# Minibinder design against an Arthrobacter DUF11 domain-containing protein

The site on this Arthrobacter DUF11 domain-containing protein posed a mixed chemical problem. It consisted largely of loops, where acidic side chains and backbone polar groups lay among prolines, leucines and isoleucines. A binder had to cover nonpolar surface without depriving the neighbouring polar groups of partners.

Target sequence: MAAEPGVPSDPIIASDADEGALDQPILPPADLGGQPSGNAGVRLRVSSVQAVDGVAEGIGEVAGPAIRFTLSLTNETAAPLDLADVVVTVEAGPDALPAGELSGPDVSPFPARAEPAGTVSATYVFLVPVELRDLLRISLNYSPEEPIVVFQGSVPTG

Starting binder, 86 residues in three helices: MEKKKRRKKMKIKKILKKIIKELEDMKEYYEKNGKNELLYYLTIVVLIKVEEFYENIDSFSDSSAILKLRSFYRITKRLKSLAKKD

The predicted pose of the binder on its target:
Amino acid sequence: MAAEPGVPSDPIIASDADEGALDQPILPPADLGGQPSGNAGVRLRVSSVQAVDGVAEGIGEVAGPAIRFTLSLTNETAAPLDLADVVVTVEAGPDALPAGELSGPDVSPFPARAEPAGTVSATYVFLVPVELRDLLRISLNYSPEEPIVVFQGSVPTG
Amino acid sequence: MEKKKRRKKMKIKKILKKIIKELEDMKEYYEKNGKNELLYYLTIVVLIKVEEFYENIDSFSDSSAILKLRSFYRITKRLKSLAKKD
């Protein structure tokens, strides 16, 4: 009946108002080589998905087996798109284990914005254990007013 | 306008404290029980990143802070769900 001490069994945030502020729609996943739909005026692609030896340069980072990939974004709207707020996350394996992001010389962030009709790119590196690479999920969140874009699939073997 | 920005970040910081507490509880759980080294490691990494964000929140725009908060919330929920399976 009683929950054991230290075991997380309850919601992190008990207030409905707080949880509503954290809610954001998530699009159905596209294949890693595919094109998501449902996010008007912004075209996204993942490319150059490669296994690499991850280097730890930032606080809290650990070196290890990693995946590098490039995200490209084409702004098909008539207005500049602010990309300073972009958040990219990775989950791996059937349990959707969160992957640690690495900083370092192989990483290249998006520029601060994408001009109308412009294409920009960013390169990311995440720690992904070799055994979890049959199912990689990449999520991109570029605006709190837009749904989260998801790519999912098997890492190409190399 | 400055007053409104400070209120929003104060709300974000309050939520981050709850997330940090949850991550600290998971960390302590794994330390006491010595199980699932991967989940313990991931909990530590996320905790470090959340604490860094908390301490440096004023360097982020409101939009960026909201996106990062939501990301940490989702990651923490995932880790909590996995701890329950264990």
């Amino acid at each position: 009946m009683a929950a054991e001490p230290g075991v997380p069994s309850d919601p992190i945030i008990a207030s409905d108002a707080d949880e509503g502020a954290l809610d954001q729609p998530i699009l159905p996943p596209a294949d890693l080589g595919g094109q998501p739909s449902g996010n008007a005026g912004v075209r996204l692609r993942v490319s150059s998905v490669q296994a690499v030896d991850g280097v730890a340069e930032g606080i809290g980072e650990v070196a290890g087996p990693a995946i590098r990939f490039t995200l490209s974004l084409t702004n098909e709207t008539a207005a500049p798109l602010d990309l300073a707020d972009v958040v990219v996350t990775v989950e791996a394996g059937p349990d959707a284990l969160p992957a640690g992001e690495l900083s370092g010389p192989d990483v290249s962030p998006f520029p601060a914005r994408a001009e109308p009709a412009g294409t920009v790119s960013a390169t990311y590196v995440f720690l992904v254990p070799v055994e979890l690479r049959d199912l990689l999920r990449i999520s991109l969140n570029y605006s709190p007013e837009e749904p989260i874009v998801v790519f999912q699939g098997s890492v190409p073997t190399g | 306008m400055e007053k409104k920005k400070r209120r929003k970040k104060m709300k974000i910081k309050k939520i981050l404290k709850k997330i940090i507490k949850e991550l600290e509880d998971m960390k302590e759980y794994y330390e006491k029980n010595g199980k699932n080294e991967l989940l313990y490691y991931l909990t530590i990494v996320v905790l470090i990143k959340v604490e860094e964000f908390y301490e440096n929140i004023d360097s982020f725009s409101d939009s960026s802070a909201i996106l990062k908060l939501r990301s940490f919330y989702r990651i923490t929920k995932r880790l909590k769900s996995l701890a329950k399976k264990d």

All structures and outcomes were computed, with effects judged by a predicted interface score, and none was confirmed by experiment. Each design changed the parent sequence, meaning the best binder up to that point.

1. S64T+L67E+R78K+L82I was far inferior by the score. On binder helix 3, S64 had rested against target D85, L67 against target N141, S143 and P144, and R78 and L82 against the target's D95–P98 loop. The variant could not be placed reliably. Putting a carboxylate into a leucine's place on an acidic target may have been costly, but no change was isolated.

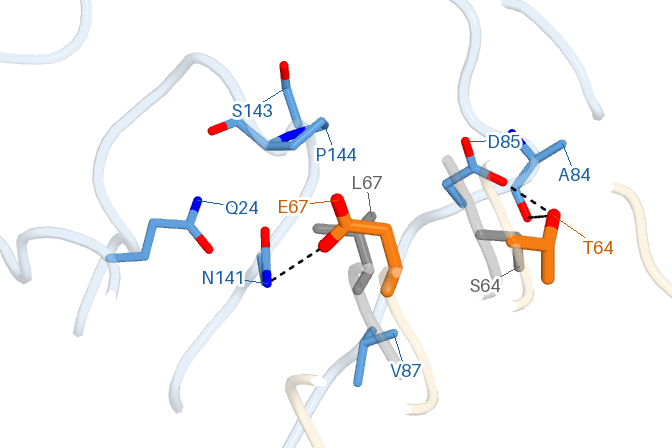
L67E and S64T near target D85, N141 and P144, with old side chains gray, new ones orange and target residues blue. Dashes in these pictures mark polar contacts in a single prediction; the description keeps to bonds found in a majority of the models.

2. With I48L+R70Y, predicted affinity was lower. R70 on helix 3 had hydrogen-bonded to target Q24 and the A21 backbone, whereas tyrosine only brushed target P8, L22 and Q24 as the binder moved. On helix 2, position 48 lost its faint contact with target I59 and G60. Arginine's flexible hydrogen-bond donors probably suited this loop better than a rigid ring.

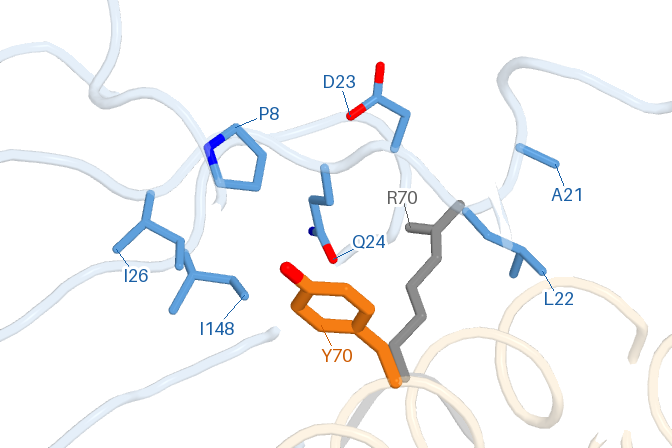
R70Y beside target A21, L22 and Q24.

3. The modelled interface deteriorated sharply with Y29F+L67D. Y29 on helix 1 had lain against target V7, and L67 against the target's N141–P144 stretch, but no dependable binding arrangement remained. This second acid at position 67 suggested a need for nonpolar packing there, although Y29F could have contributed.

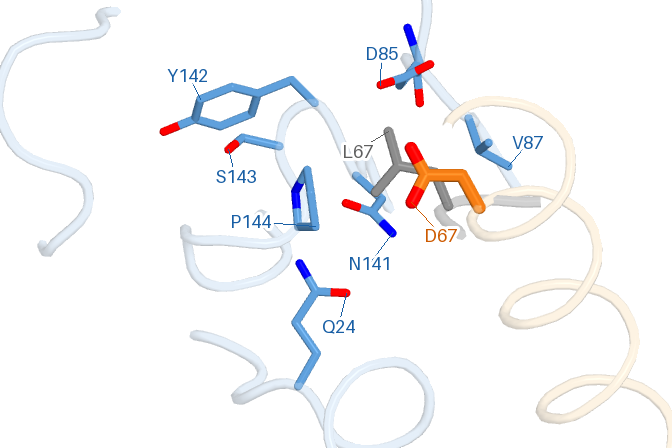
L67D near target N141, S143 and P144.

4. I48E+E52D+R78Q was predicted to be neutral and was not kept. On helix 3, Q78 preserved arginine's packing against target A96 and P98 and added hydrogen bonds to the D95 and A96 backbone. Neither acid on helix 2 made lasting contact, so any benefit from glutamine was either small or offset.

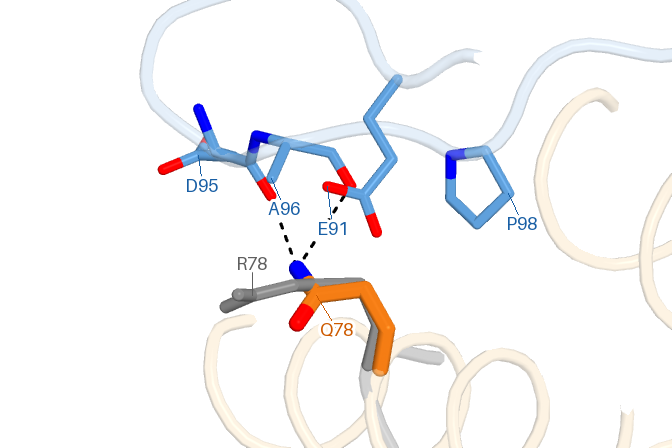
R78Q alongside target D95, A96 and P98.

5. L42E+L69F+R78Q was superior by the score and became the parent sequence. Position 42 on helix 2 left target L97 to meet A99 and hydrogen-bond to the G100 backbone. Position 69 on helix 3 moved from target L22 to D18 and E19, and Q78 again bonded to the target's D95 and A96 backbone. The binder shifted, bringing its L39 onto target L97. Satisfying the loop's backbone from both helices plausibly helped, though the credit could not be divided.

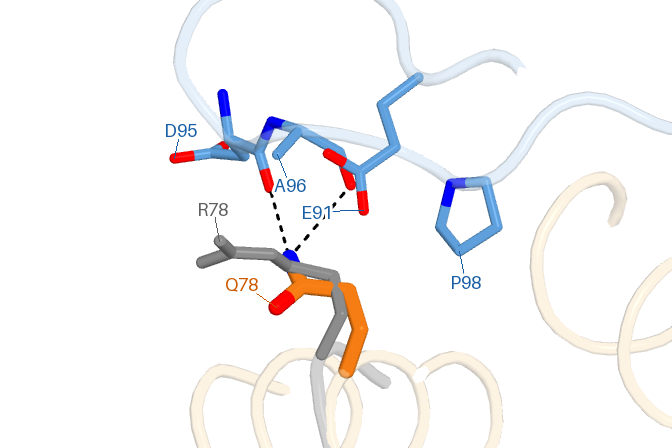
R78Q with target E91, D95, A96 and P98.

6. L39T+K49R was predicted to be deleterious. On helix 2, threonine only grazed target L97, which leucine had covered. R49 formed a salt bridge with target E61 and a hydrogen bond to the E101 backbone, where lysine had hardly engaged, while binder Y73 lost target D18 and A21. These mixed contacts did not clearly explain the result.

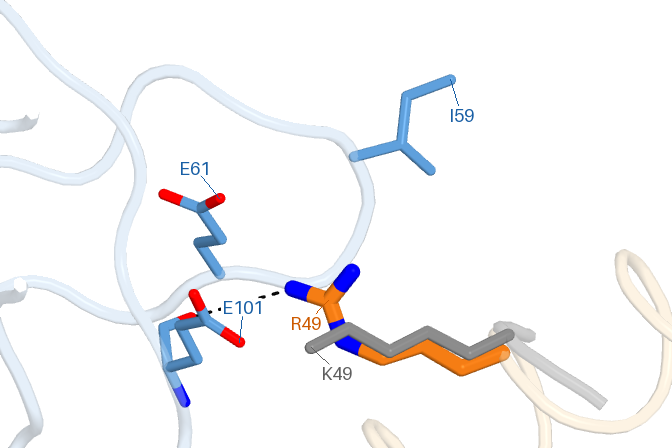
K49R near target I59, E61 and E101.

7. Predicted affinity was lower for E42N+E52D+F69I+R70E. The shorter N42 bonded to the backbone of target P98 instead of G100, I69 gave up the ring's contacts with target D18 and E19, and D52 stayed unengaged. In a shifted arrangement, E70 reached the backbone of target Q24 but lost arginine's bond to P144. Reversing a charge beside an acidic loop may have added to the cost.

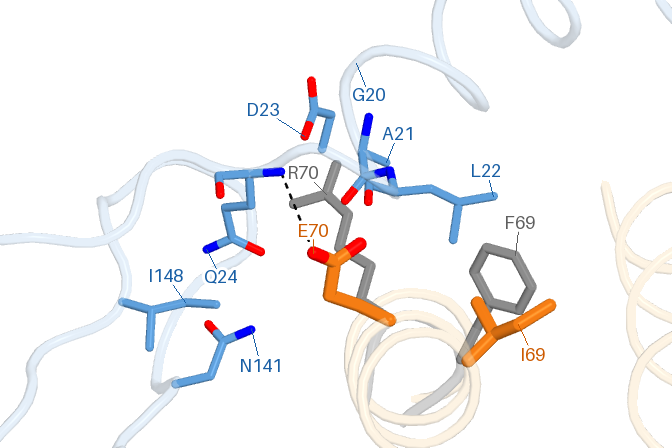
R70E and F69I near target A21, L22 and Q24.

8. E42Q+S64L+K68A+I75T was inferior by the score. Q42 still bonded to the backbone of target G100, but L64 could not reproduce serine's hydrogen bond to target D85. Further along helix 3, A68 remained marginal at target V87, and T75 settled against target P98. Covering a carboxylate with leucine was one possible liability.

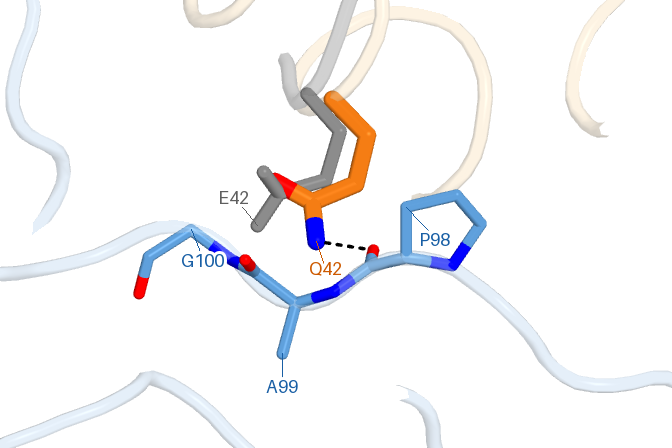
E42Q beside target P98, A99 and G100.

9. With I15T+F53L the modelled interface improved, and both changes were carried forward. On helix 1, I15 had leaned on target D18, whereas threonine met target I13 and hydrogen-bonded to the A17 backbone. Binder I12 also reached target E19, and binder S71 bonded to target N141. A small polar residue may have suited this acidic stretch, but F53L, without steady contacts on helix 2, could have acted indirectly.

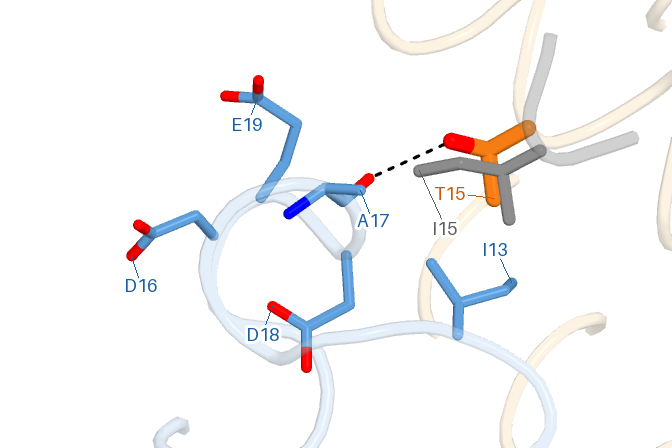
I15T near target I13, A17 and D18.

10. Y41R+S63N+S71P+L82I was predicted to be strongly deleterious. On helix 2, R41 lost tyrosine's contact with target V62. On helix 3, N63 stayed at target P144, P71 lost the bond to target N141, and position 82 slid from target L97 and P98 to D95. Proline lacks a backbone NH and may have distorted the helix, consistent with the binder's displacement.

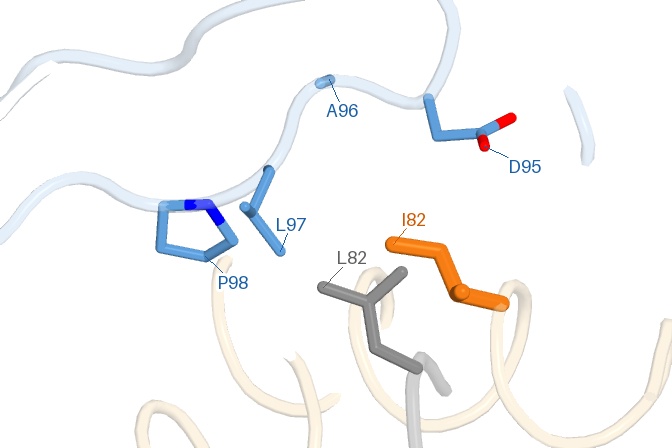
L82I beside target D95, L97 and P98.

11. L39D+L82K gave much lower predicted affinity. Both leucines had packed against target L97. Afterwards D39 scarcely reached it, K82 kept it but lost target P98, and the binder moved. Charged groups were probably poor partners for this nonpolar patch.

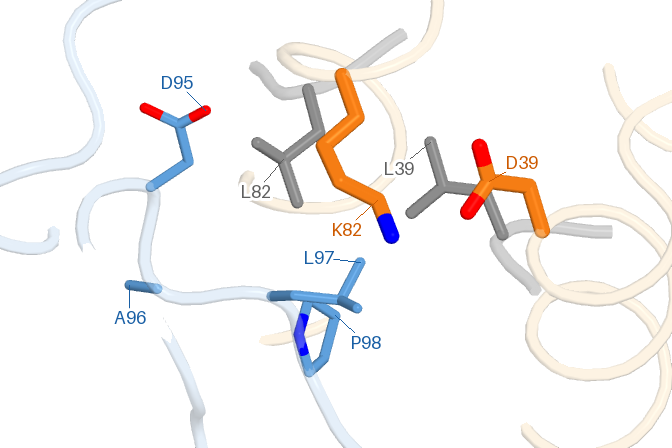
L82K and L39D around target L97 and P98.

12. S71M+R74W was far inferior by the score. In the middle of helix 3, M71 traded the bond to target N141 for contact with T89, while W74 left arginine's place on target I26 and I148 for E91. The added bulk may have forced the accompanying shift, in which binder T15 lost its bond to target A17.

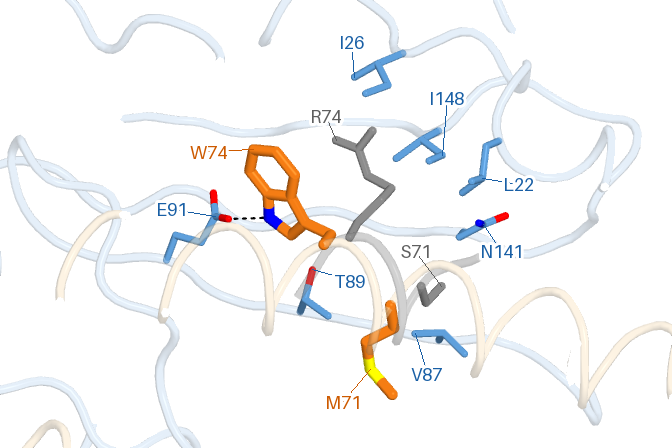
R74W and S71M among target I26, T89, E91 and N141.

13. K8I+L38Y+L39V+V45S was predicted to be beneficial and became the parent sequence. On helix 1, I8 lay against target E19, which lysine had only skimmed. On helix 2, Y38 kept target L97 and P129 and added L127, which binder Y41 now also reached. V39 loosened on target L97, and S45 lost target G60. Broader aromatic coverage may have outweighed these losses, though L38Y was never tested alone.

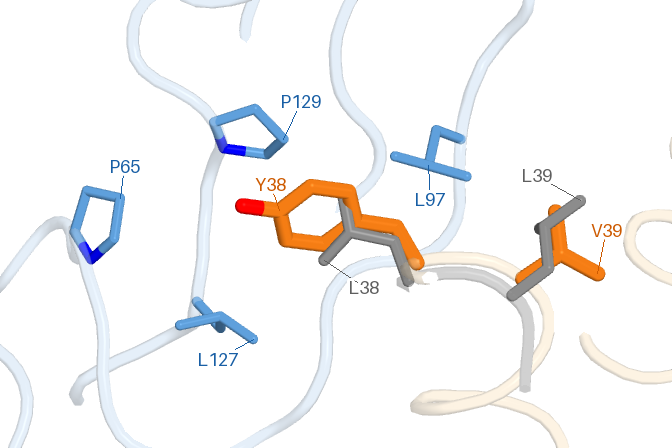
L38Y and L39V near target L97, L127 and P129.

14. S63N+K68E+K3E left predicted affinity about the same, and the parent sequence stood. Position 3 remained unengaged, while N63 kept target P144 and added D85. E68 gave up the salt bridge that lysine had by then formed with target D85 and rested on V87, suggesting that this bridge was dispensable or compensated.

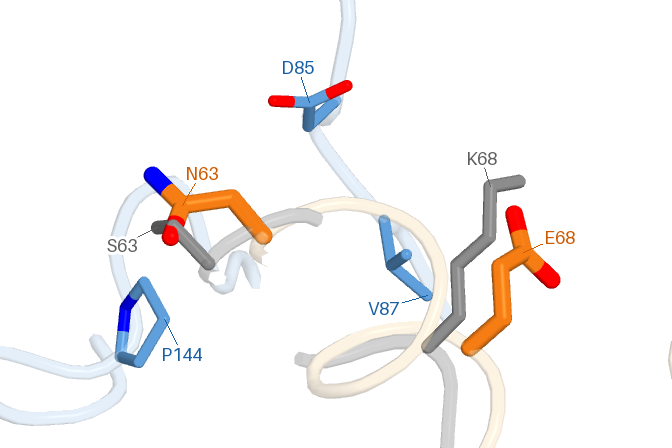
S63N and K68E near target D85, V87 and P144.

15. The modelled interface deteriorated greatly with K18E+V39Y+R74L+L79W. R74 had been hydrogen-bonding to the backbone of target A21, L22 and Q24, whereas leucine merely brushed L22. Y39 and W79 packed against target L97 and P98 respectively, E18 made no lasting contact, and the binder shifted. Losing arginine's donors was a likely cause, although the larger rings may also have interfered.

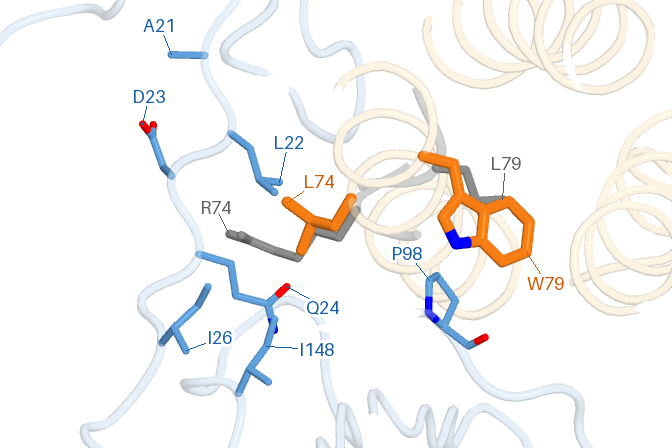
R74L and L79W with target A21, L22, Q24 and P98.

16. S64T+F72V+K80R was inferior by the score. On helix 3, T64 retained the bond to target D85, and V72 lost a slight contact with target V87. R80 exchanged lysine's packing on target P11 for glancing contacts between P8 and I13. Looser packing, at the interface or within the binder, was a possible explanation.

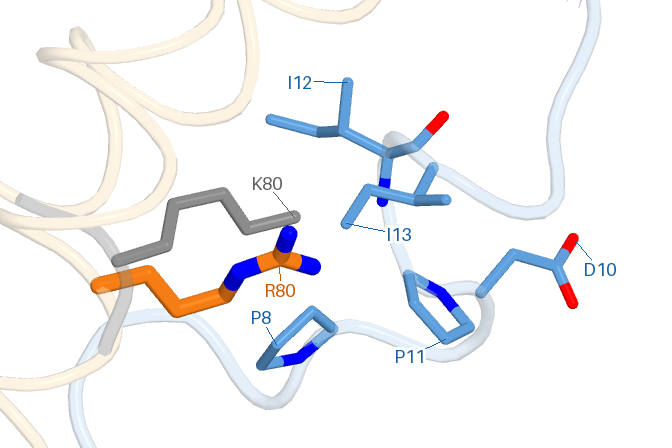
K80R near target D10, P11 and I12.

Design 13 was the best overall, far superior to the start by the score and with a confidently predicted interface. It carried K8I+I15T+L38Y+L39V+L42E+V45S+F53L+L69F+R78Q.

Final sequence: MEKKKRRIKMKIKKTLKKIIKELEDMKEYYEKNGKNEYVYYETISVLIKVEELYENIDSFSDSSAILKFRSFYRITKQLKSLAKKD

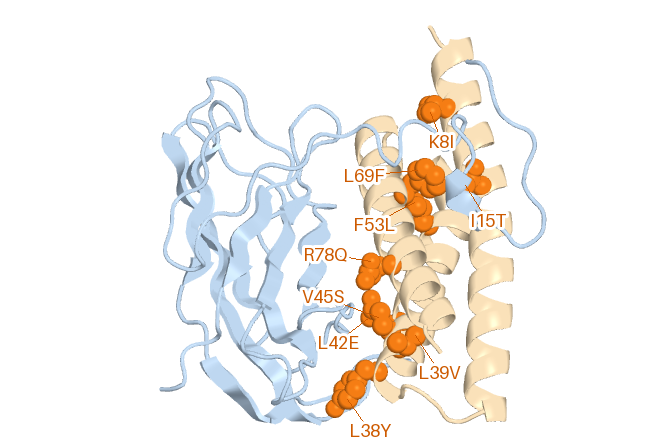
The final complex, with the target pale blue, the binder pale orange and side chains that differ from the start as orange spheres.

The predictions favored a binder that hydrogen-bonded to the target's loop backbones. Helix 3 carried most of the interface, with arginines at 70 and 74 for the target's G20–Q24 loop, glutamine at 78 for target D95 and A96, and small hydroxyl side chains at 64 and 71 for target D85 and N141. From helix 2, glutamate at 42 reached target G100.

Around these bonds, the predictions favored nonpolar or aromatic cover: L67 on target N141–S143, Y73 on target I12, I13 and L22, Y38 and Y41 around target L127, and L79 and L82 on target P98 and L97. They disfavored acids at 67, replacement of either arginine, proline or added bulk at 71, and charges at 39 and 82. Because every design combined several changes, each of these preferences remained an inference.